The target is the UPF0102 protein E2O74_06780 from a Chloroflexota bacterium. The site, approached here by a nanobody (VHH), combines a helix near the target's N terminus with a loop and strand near its C terminus.

Target sequence: MTSHLTPRELGTHGERLAEEHLVGLGYRILDRNWRWQKGELDLVAEQGDEVVFVEVKTRRSQTYGPPEESITRAKRDKLIQTAYAYLGSANRQDVHWRIDVVAIDMERDGTVIRLEHIVSAVEGD

Starting nanobody: QVQLVESGGGLVQVGGSLRLSCVVSGSIFNIIVMGWYRQAPGKRREMVADIYIGGRTRYAGSVKGRFTISRDNAKKTSYLQMNNVKPEDTGVYYCRLVDSTPYWGQGTQVTVSS

Predicted structure:
């Protein structure tokens, strides 16, 4: 039986994998799919005293299409804005924080091909 | 350098059991997925089972309920317990893992005889 996941299912699978990856490295997960009126955060984690916002990108296998593009400047600015909103809502404006990217290449059936964890993909202050 | 060494393959009678092991060596730290694939003569390599670093598992429908994958993260080892084996389980079994990129073992032969 051949099973192909929808884009939504692939995204959900990718987010689960990213979370498992972070937990495997000793991160503590604070929030998932956090939203406010101007944006959203895929994962919010903590490593030691640092808050880590994680953008999860699920990329298709080369067999089915081109690789996904990098995070645009506009998307980076939106992530930074949303990170500040999160920290403000949590009353944690003075913590060290950063934004990481976890990019996951997988087949349409959910088979994982590659996981790339880019630490500090977007600099925080 | 990363090396995957499979063991435990061989001849098994229909209805019997066999346990495969895959030991990973080298500089590799966060293995997100360990898995087993198989290839019968003239067929495509197919997924048999995956186990993620957190313990979540996934099985091919043809082996669900009969095979069990497990992993020991400290030993960088995965196991495939094959119970109630059938002739269609015959093939070369490959260990696979993913940290940032995928790695494959050289394979171990499993032959189910009547």
């Amino acid at each position: 039986m051949t099973s192909h996941l929808t884009p939504r299912e692939l995204g959900t699978h990718g987010e689960r994998l990213a979370e498992e990856h972070l937990v495997g490295l000793g991160y503590r997960i604070l929030d998932r799919n956090w939203r406010w009126q101007k944006g959203e955060l895929d994962l919010v984690a903590e490593q030691g005293d640092e808050v880590v916002f994680v953008e999860v990108k699920t990329r298709r296998s080369q067999t089915y299409g081109p690789p996904e593009e990098s995070i645009t400047r506009a998307k980076r600015d939106k992530l930074i804005q949303t990170a500040y909103a999160y920290l403000g809502s949590a009353n944690r404006q003075d913590v060290h924080w950063r934004i990481d990217v976890v990019a996951i290449d997988m087949e349409r059936d959910g088979t994982v091909i590659r996981l790339e964890h880019i630490v500090s993909a977007v600099e925080g202050d | 350098q990363v090396q995957l060494v499979e063991s435990g393959g061989g001849l098994v009678q229909v209805g019997g059991s066999l346990r495969l092991s895959c030991v990973v060596s080298g500089s590799i730290f966060n293995i997100i997925v360990m898995g087993w694939y198989r290839q019968a003569p003239g067929k495509r390599r197919e997924m048999v089972a995956d186990i993620y670093i957190g313990g979540r598992t996934r099985y091919a429908g043809s082996v669900k309920g009969r095979f069990t994958i497990s992993r020991d993260n400290a030993k960088k080892t995965s196991y495939l317990q094959m119970n109630n084996v059938k002739p269609e389980d015959t093939g070369v079994y490959y260990c696979r893992l993913v940290d940032s990129t995928p790695y494959w073992g050289q394979g171990t032969q499993v032959t189910v005889s009547s």

Every structure here is a prediction, and all binding outcomes are inferred from those structures, not measured. Numbering runs sequentially along each chain and follows no antibody scheme.

At the start, the nanobody's Asn30 and Ile32 (CDR1) and Tyr52, Ile53 and Arg56 (CDR2) meet the target helix, between His13 and Leu25. Its Val33, Arg58, Arg96, Val98 and Ser100 meet the target loop and strand, between Asp109 and Leu115. Each variant makes swaps in the current lead, the best nanobody so far, and is compared with it.

## Variant 1

Leucine goes in place of each of Ile31, Ile32, Ile53 and Gly54. Ile32 lies against target Glu20, His21 and Leu115, and Ile53 against Glu20; the other two have no stable contacts.

Computed binding goes up, and this becomes the current lead. Leu32 trades target Leu115 for Leu17, and Leu54 gains contact with Glu20. Leu53 only grazes the helix, Leu31 stays unengaged, and nanobody Asn30 shifts from target Leu25 to Gly24. Fuller nonpolar coverage of the helix may help, but no single swap can be credited.

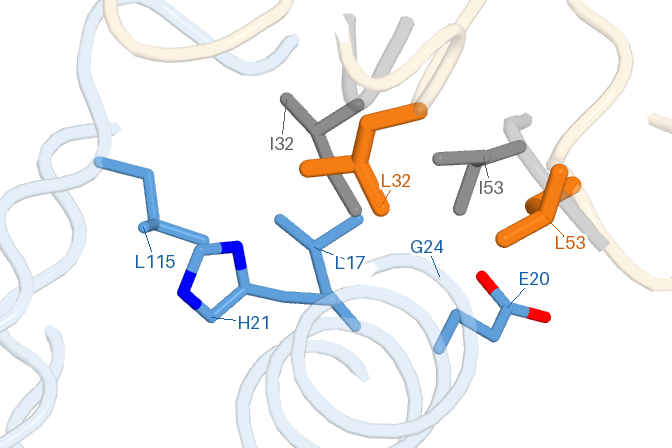
Leucines (orange) in place of Ile32 and Ile53 (gray), with target Leu17, Glu20, His21, Gly24 and Leu115 (blue). Each close-up shows one of several predicted models, with close polar atoms joined by dashes; a bond that most other predictions lack is treated as absent in the text.

## Variant 2

This variant has serine in place of Tyr52 and aspartate in place of Arg96 (CDR3). Tyr52 hydrogen-bonds to target His13 and covers Leu17 and Glu20, while Arg96 hydrogen-bonds to the backbone of target Val112.

The pair is predicted to be strongly deleterious, and no reliable complex emerges. Serine probably cannot fill the ring's space, and aspartate cannot replace arginine as a hydrogen-bond donor.

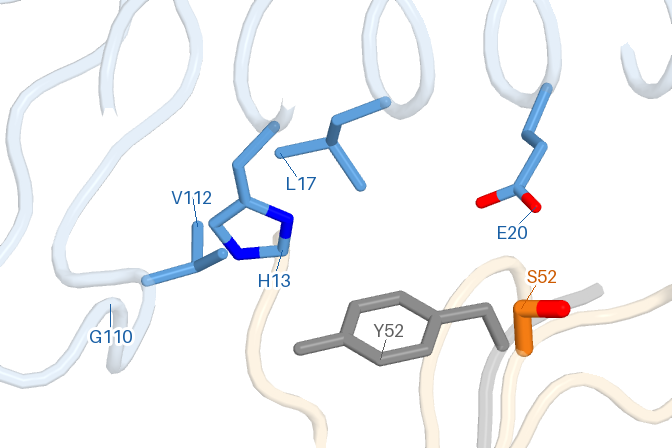
Serine in place of Tyr52, overlaid on the lead's pose, with target His13, Leu17 and Glu20.

## Variant 3

The swaps are phenylalanine in place of Leu32, lysine in place of Arg58, tryptophan in place of Val98 and isoleucine in place of Ser100. Leu32 rests on the target helix, and Arg58 hydrogen-bonds to target Thr111 and the Asp109 backbone. Val98 brushes target Val112, and Ser100 pairs backbone to backbone with target Leu115.

Computed binding goes down sharply. The nanobody's placement becomes uncertain, perhaps through crowding by the larger side chains or loss of arginine's bonds.

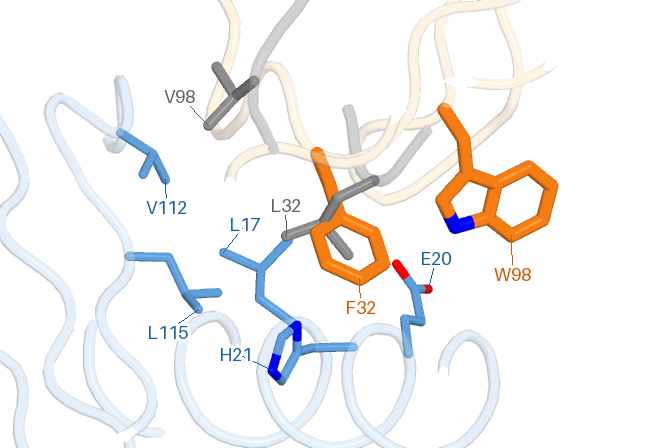
Phenylalanine in place of Leu32 and tryptophan in place of Val98, with target Leu17, His21 and Val112.

## Variant 4

Proline stands in place of Val98, a CDR3 residue in only marginal contact with target Val112.

The swap is computed to be highly unfavorable, leaving no dependable binding mode. So small a contact hardly explains this. Proline restricts the backbone and lacks an amide hydrogen, so it may distort the loop carrying nanobody Arg96 and Ser100.

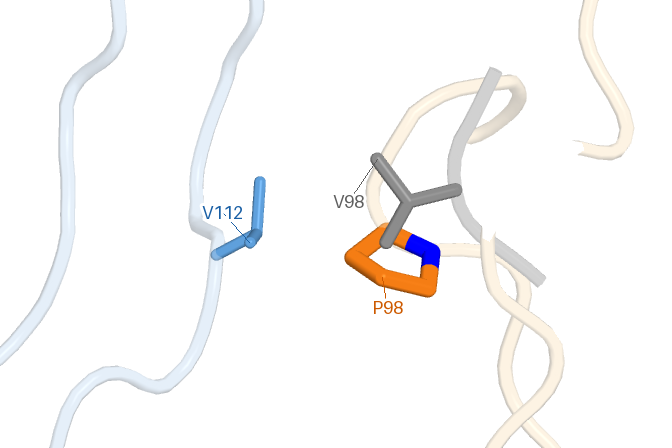
Proline in place of Val98, overlaid on the lead's pose, with target Val112.

## Variant 5

Isoleucine in place of Leu32 and glycine in place of Leu54 restore two starting residues. Both leucines touch target Glu20, and Leu32 also meets Leu17 and His21.

Computed binding drops steeply, and the nanobody cannot be placed with confidence. One or both leucines probably help hold it against the helix.

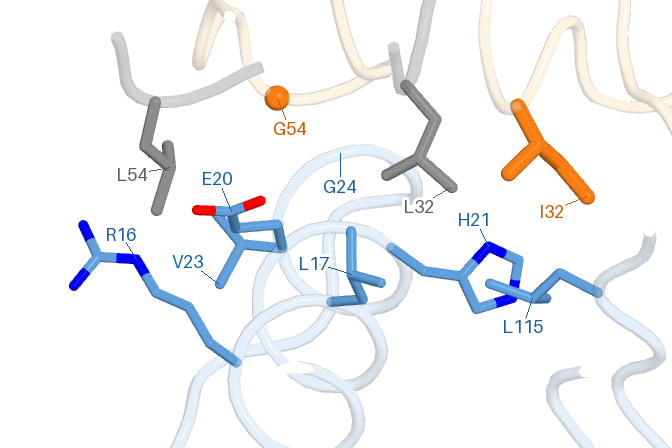
Isoleucine in place of Leu32 and glycine in place of Leu54, with target Leu17, Glu20, His21 and Val23.

## Variant 6

This variant carries arginine in place of Asn30, phenylalanine in place of Leu32, and leucine in place of both Tyr52 and Arg56. All four face the target helix: Asn30 hydrogen-bonds to its His21 backbone, Leu32 covers its middle, and Tyr52 and Arg56 hydrogen-bond to its His13.

The set is predicted to be severely deleterious, with no credible docking. Leucine side chains cannot make the bonds to target His13, though any of the four swaps could contribute.

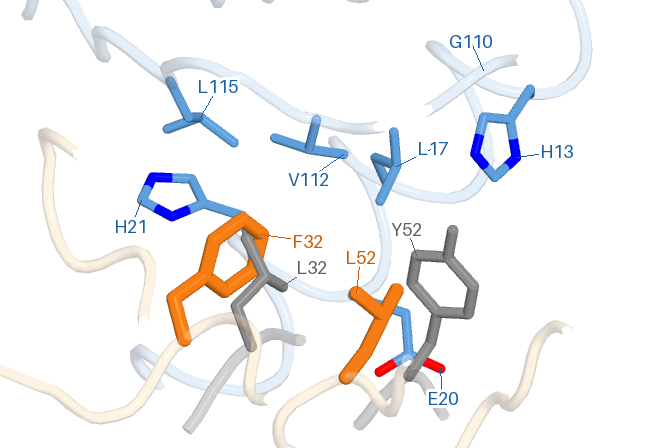
Phenylalanine in place of Leu32 and leucine in place of Tyr52, with target His13, Leu17, Glu20 and His21.

## Variant 7

The only swap is isoleucine in place of Leu32, which contacts target Leu17, Glu20 and His21.

Computed binding goes down. Ile32 keeps only His21, and nanobody Asn30 loses its hold on target His21 and Gly24, despite new packing elsewhere. Branching closer to the backbone seems to fit this surface less well. The larger loss in variant 5 suggests that Leu54 also contributes.

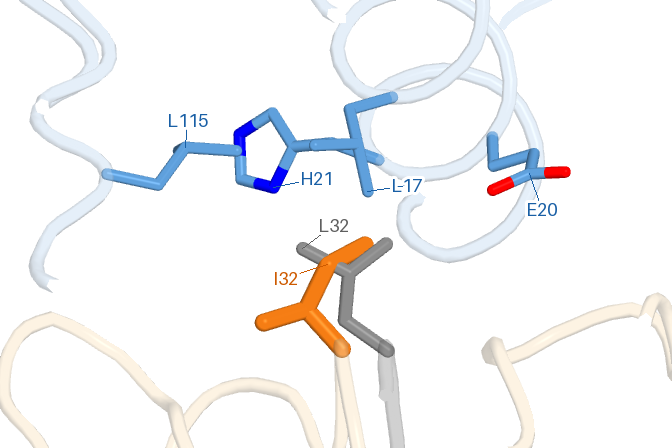
Isoleucine in place of Leu32, with target Leu17, Glu20, His21 and Leu115.

## Variant 8

Serine goes in place of Leu32, which lies across the same three target helix residues.

This is computed to be very unfavorable, and the complex is poorly defined. A small polar side chain presumably leaves bare the surface that leucine buries.

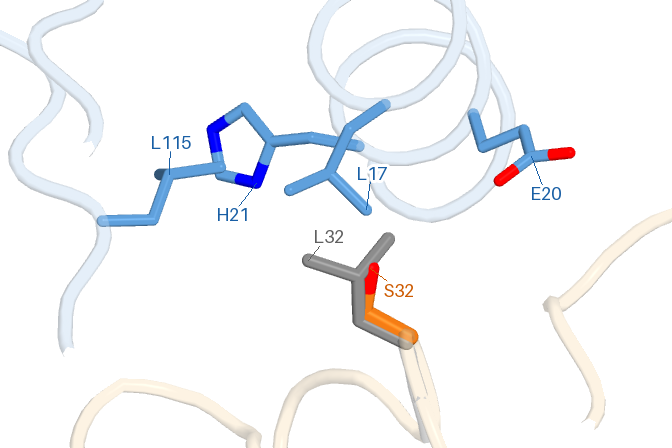
Serine in place of Leu32, overlaid on the lead's pose, with target Leu17, Glu20 and His21.

## Variant 9

Histidine in place of Tyr52 accompanies lysine in place of Leu53. Tyr52 spans target His13, Leu17 and Glu20, whereas Leu53 skims Glu20 and Gly24.

Computed binding falls a long way, without a trustworthy arrangement of the chains. Histidine may be too short to reproduce tyrosine's contacts, but lysine's share cannot be separated.

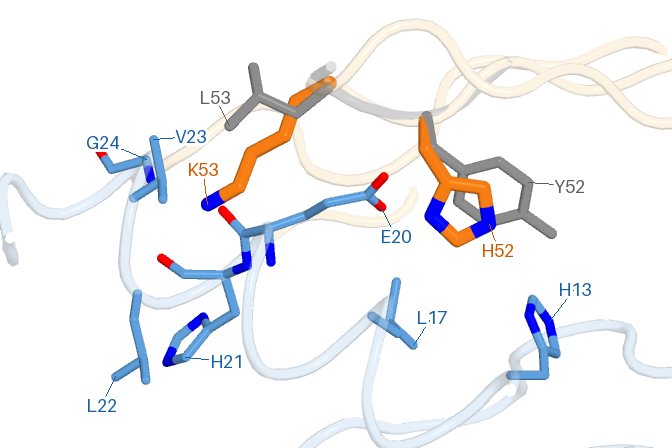
Histidine in place of Tyr52 and lysine in place of Leu53, overlaid on the lead's pose, with target His13, Leu17, Glu20 and Gly24.

## Variant 10

The swaps are histidine in place of Asn30, tryptophan in place of both Arg58 and Arg96, and glutamine in place of Ser100. The old residues hydrogen-bond to the target backbone at His21, Asp109, Val112 and Leu115, respectively.

Together they are predicted to be strongly deleterious. No convincing interface forms, plausibly because bulky rings cannot mimic the arginines' bonds to the target loop.

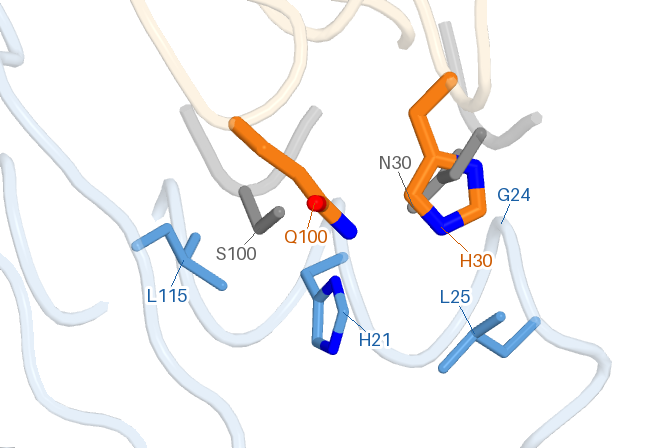
Histidine in place of Asn30 and glutamine in place of Ser100, with target His21, Gly24 and Leu115.

## Variant 11

Tyrosine stands in place of Arg96, which hydrogen-bonds to the backbone of target Val112.

Computed binding goes far down, and the nanobody's position is unresolved. This single swap shows that the predictions depend on Arg96, probably because its long, flexible side chain reaches a backbone carbonyl that a rigid ring cannot.

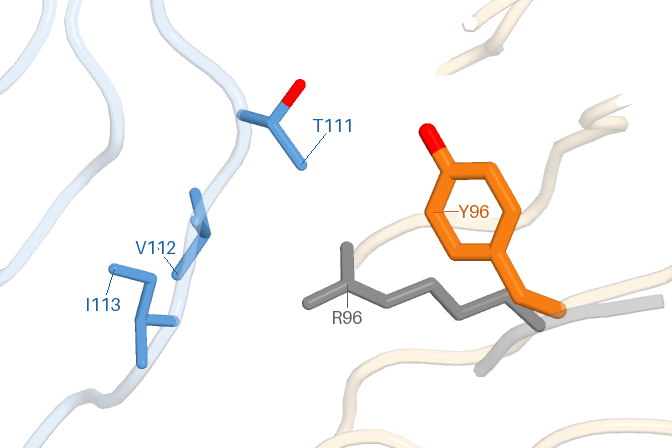
Tyrosine in place of Arg96, with target Thr111, Val112 and Ile113.

## Variant 12

Arginine in place of Leu53 comes with threonine in place of Ser100. Leu53 lightly touches target Glu20 and Gly24, and Ser100 shares a backbone hydrogen bond with target Leu115.

The pair is computed to be unfavorable. Thr100 keeps the backbone bond, while Arg53 rests on target Gly24 without a salt bridge to Glu20. Nanobody Tyr52 loses its hydrogen bond to target His13, which may account for part of the decline.

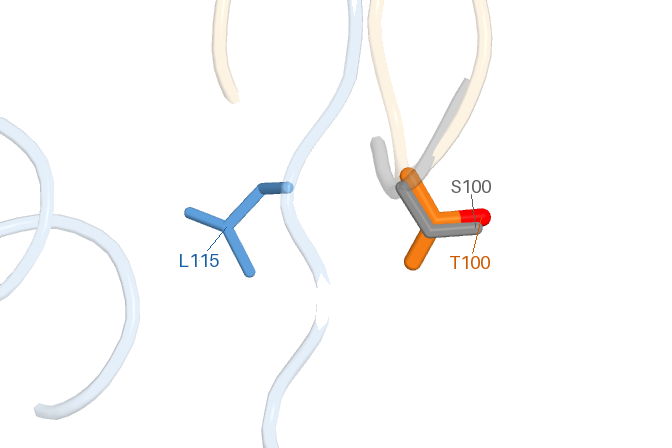
Threonine in place of Ser100, with target Leu115.

## Variant 13

This variant has glutamine in place of Arg58 and arginine in place of Ser100. Arg58 engages target Asp109, Gly110 and Thr111, and Ser100 pairs with target Leu115.

Computed binding goes down heavily, and no clear binding geometry remains. Shorter, uncharged glutamine may fail to span the target loop, although Arg100 could also be responsible.

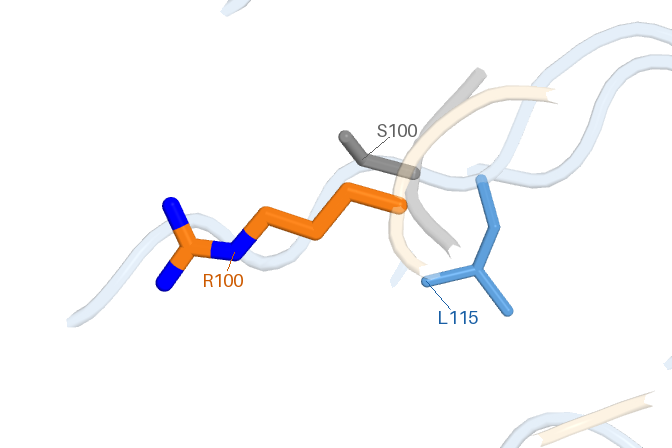
Arginine in place of Ser100, with target Leu115.

## Variant 14

Tyrosine goes in place of Leu32, the partner of target Leu17, Glu20 and His21.

The swap is predicted to be highly deleterious, giving no reliable model of the complex. The ring is probably too large, consistent with both variants containing Phe32. Alongside the isoleucine and serine results, this suggests a close fit to leucine's shape.

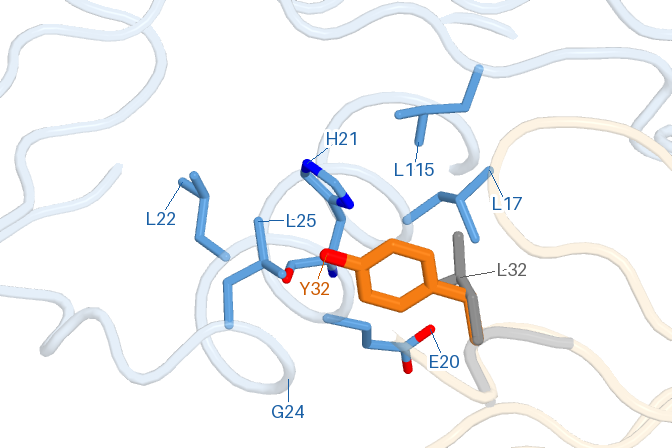
Tyrosine in place of Leu32, overlaid on the lead's pose, with target Leu17, Glu20 and His21.

## Variant 15

Isoleucine stands in place of Phe29, a CDR1 residue with no consistent target contact.

The swap is computed to be favorable and joins the current lead. Ile29 just reaches target Leu25, too lightly to explain the gain. An effect on the shape of CDR1 is possible.

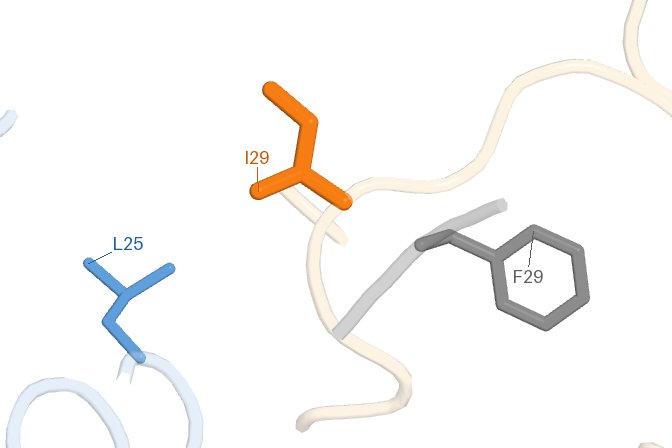
Isoleucine in place of Phe29, with target Leu25.

## Variant 16

Valine in place of Ile28 is combined with lysine in place of Ser100. Ile28 has no lasting target contact, and Ser100 makes its backbone bond to target Leu115.

The combination is predicted to be beneficial, and both swaps carry forward. Val28 remains unengaged, Lys100 keeps the backbone bond, and nanobody Leu54 gains contact with target Val23. The contacts do not reveal which swap helps. Since position 100 accepts a long cation here, losing Arg58 becomes the likelier problem in variant 13.

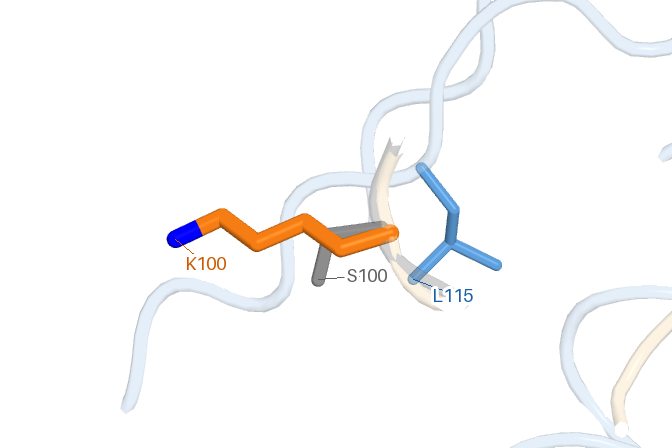
Lysine in place of Ser100, with target Leu115.

## Variant 17

The swaps are methionine in place of Leu53 and lysine in place of Arg56. Leu53 now lies against target Glu20. Arg56 forms a salt bridge with that glutamate, hydrogen-bonds to target His13 and rests on target Arg16.

Computed binding goes down sharply. Met53 adds a backbone hydrogen bond to target Glu20 and contact with Gly24, but Leu54 loses target Val23. Lys56 retains none of arginine's interactions and puts its positive charge near target Arg16. That repulsion and the lost bonds are the likeliest cause, though neither swap is tested alone.

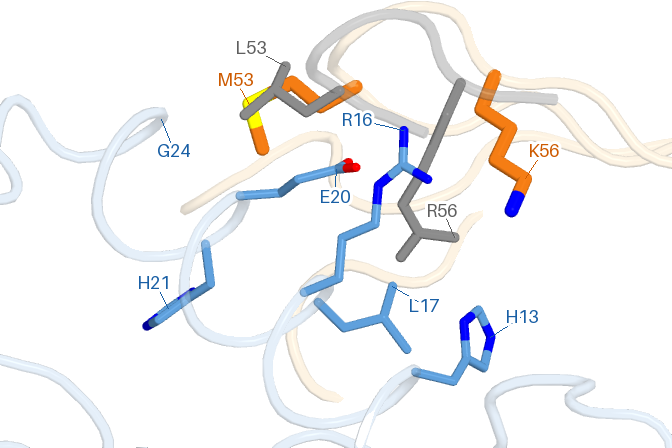
Lysine in place of Arg56 and methionine in place of Leu53, with target His13, Arg16, Glu20 and Gly24.

## The resulting design

The best design overall is variant 16: QVQLVESGGGLVQVGGSLRLSCVVSGSVINLLVMGWYRQAPGKRREMVADIYLLGRTRYAGSVKGRFTISRDNAKKTSYLQMNNVKPEDTGVYYCRLVDKTPYWGQGTQVTVSS

It carries Val28, Ile29, Leu31, Leu32, Leu53, Leu54 and Lys100. Its computed binding is far better than the starting nanobody's, and its interface is predicted with moderate confidence.

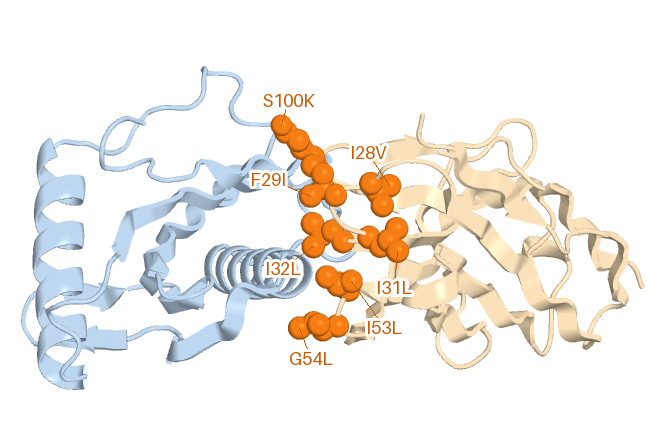
The whole final complex, with the target pale blue, the nanobody pale orange and side chains that differ from the start as orange spheres.

## What the target wants

Along the target helix, the predictions favor closely fitted nonpolar side chains: leucine at nanobody position 32, against target Leu17, Glu20 and His21, and probably leucine at 54, against Glu20 and Val23. Around these they favor keeping the hydrogen-bonding nanobody residues Asn30, Tyr52 and Arg56, although each is swapped only in combination.

Along the target loop and strand, they favor bonds to the backbone, from arginine at nanobody position 96 and probably at 58. Position 100 bonds through its own backbone, and does so with serine, threonine or lysine.

The predictions argue against small polar, beta-branched or aromatic residues at nanobody position 32, proline at 98 and replacement of Arg96. Less directly, they also disfavor a positive charge at 53 and lysine as a stand-in for the interface arginines.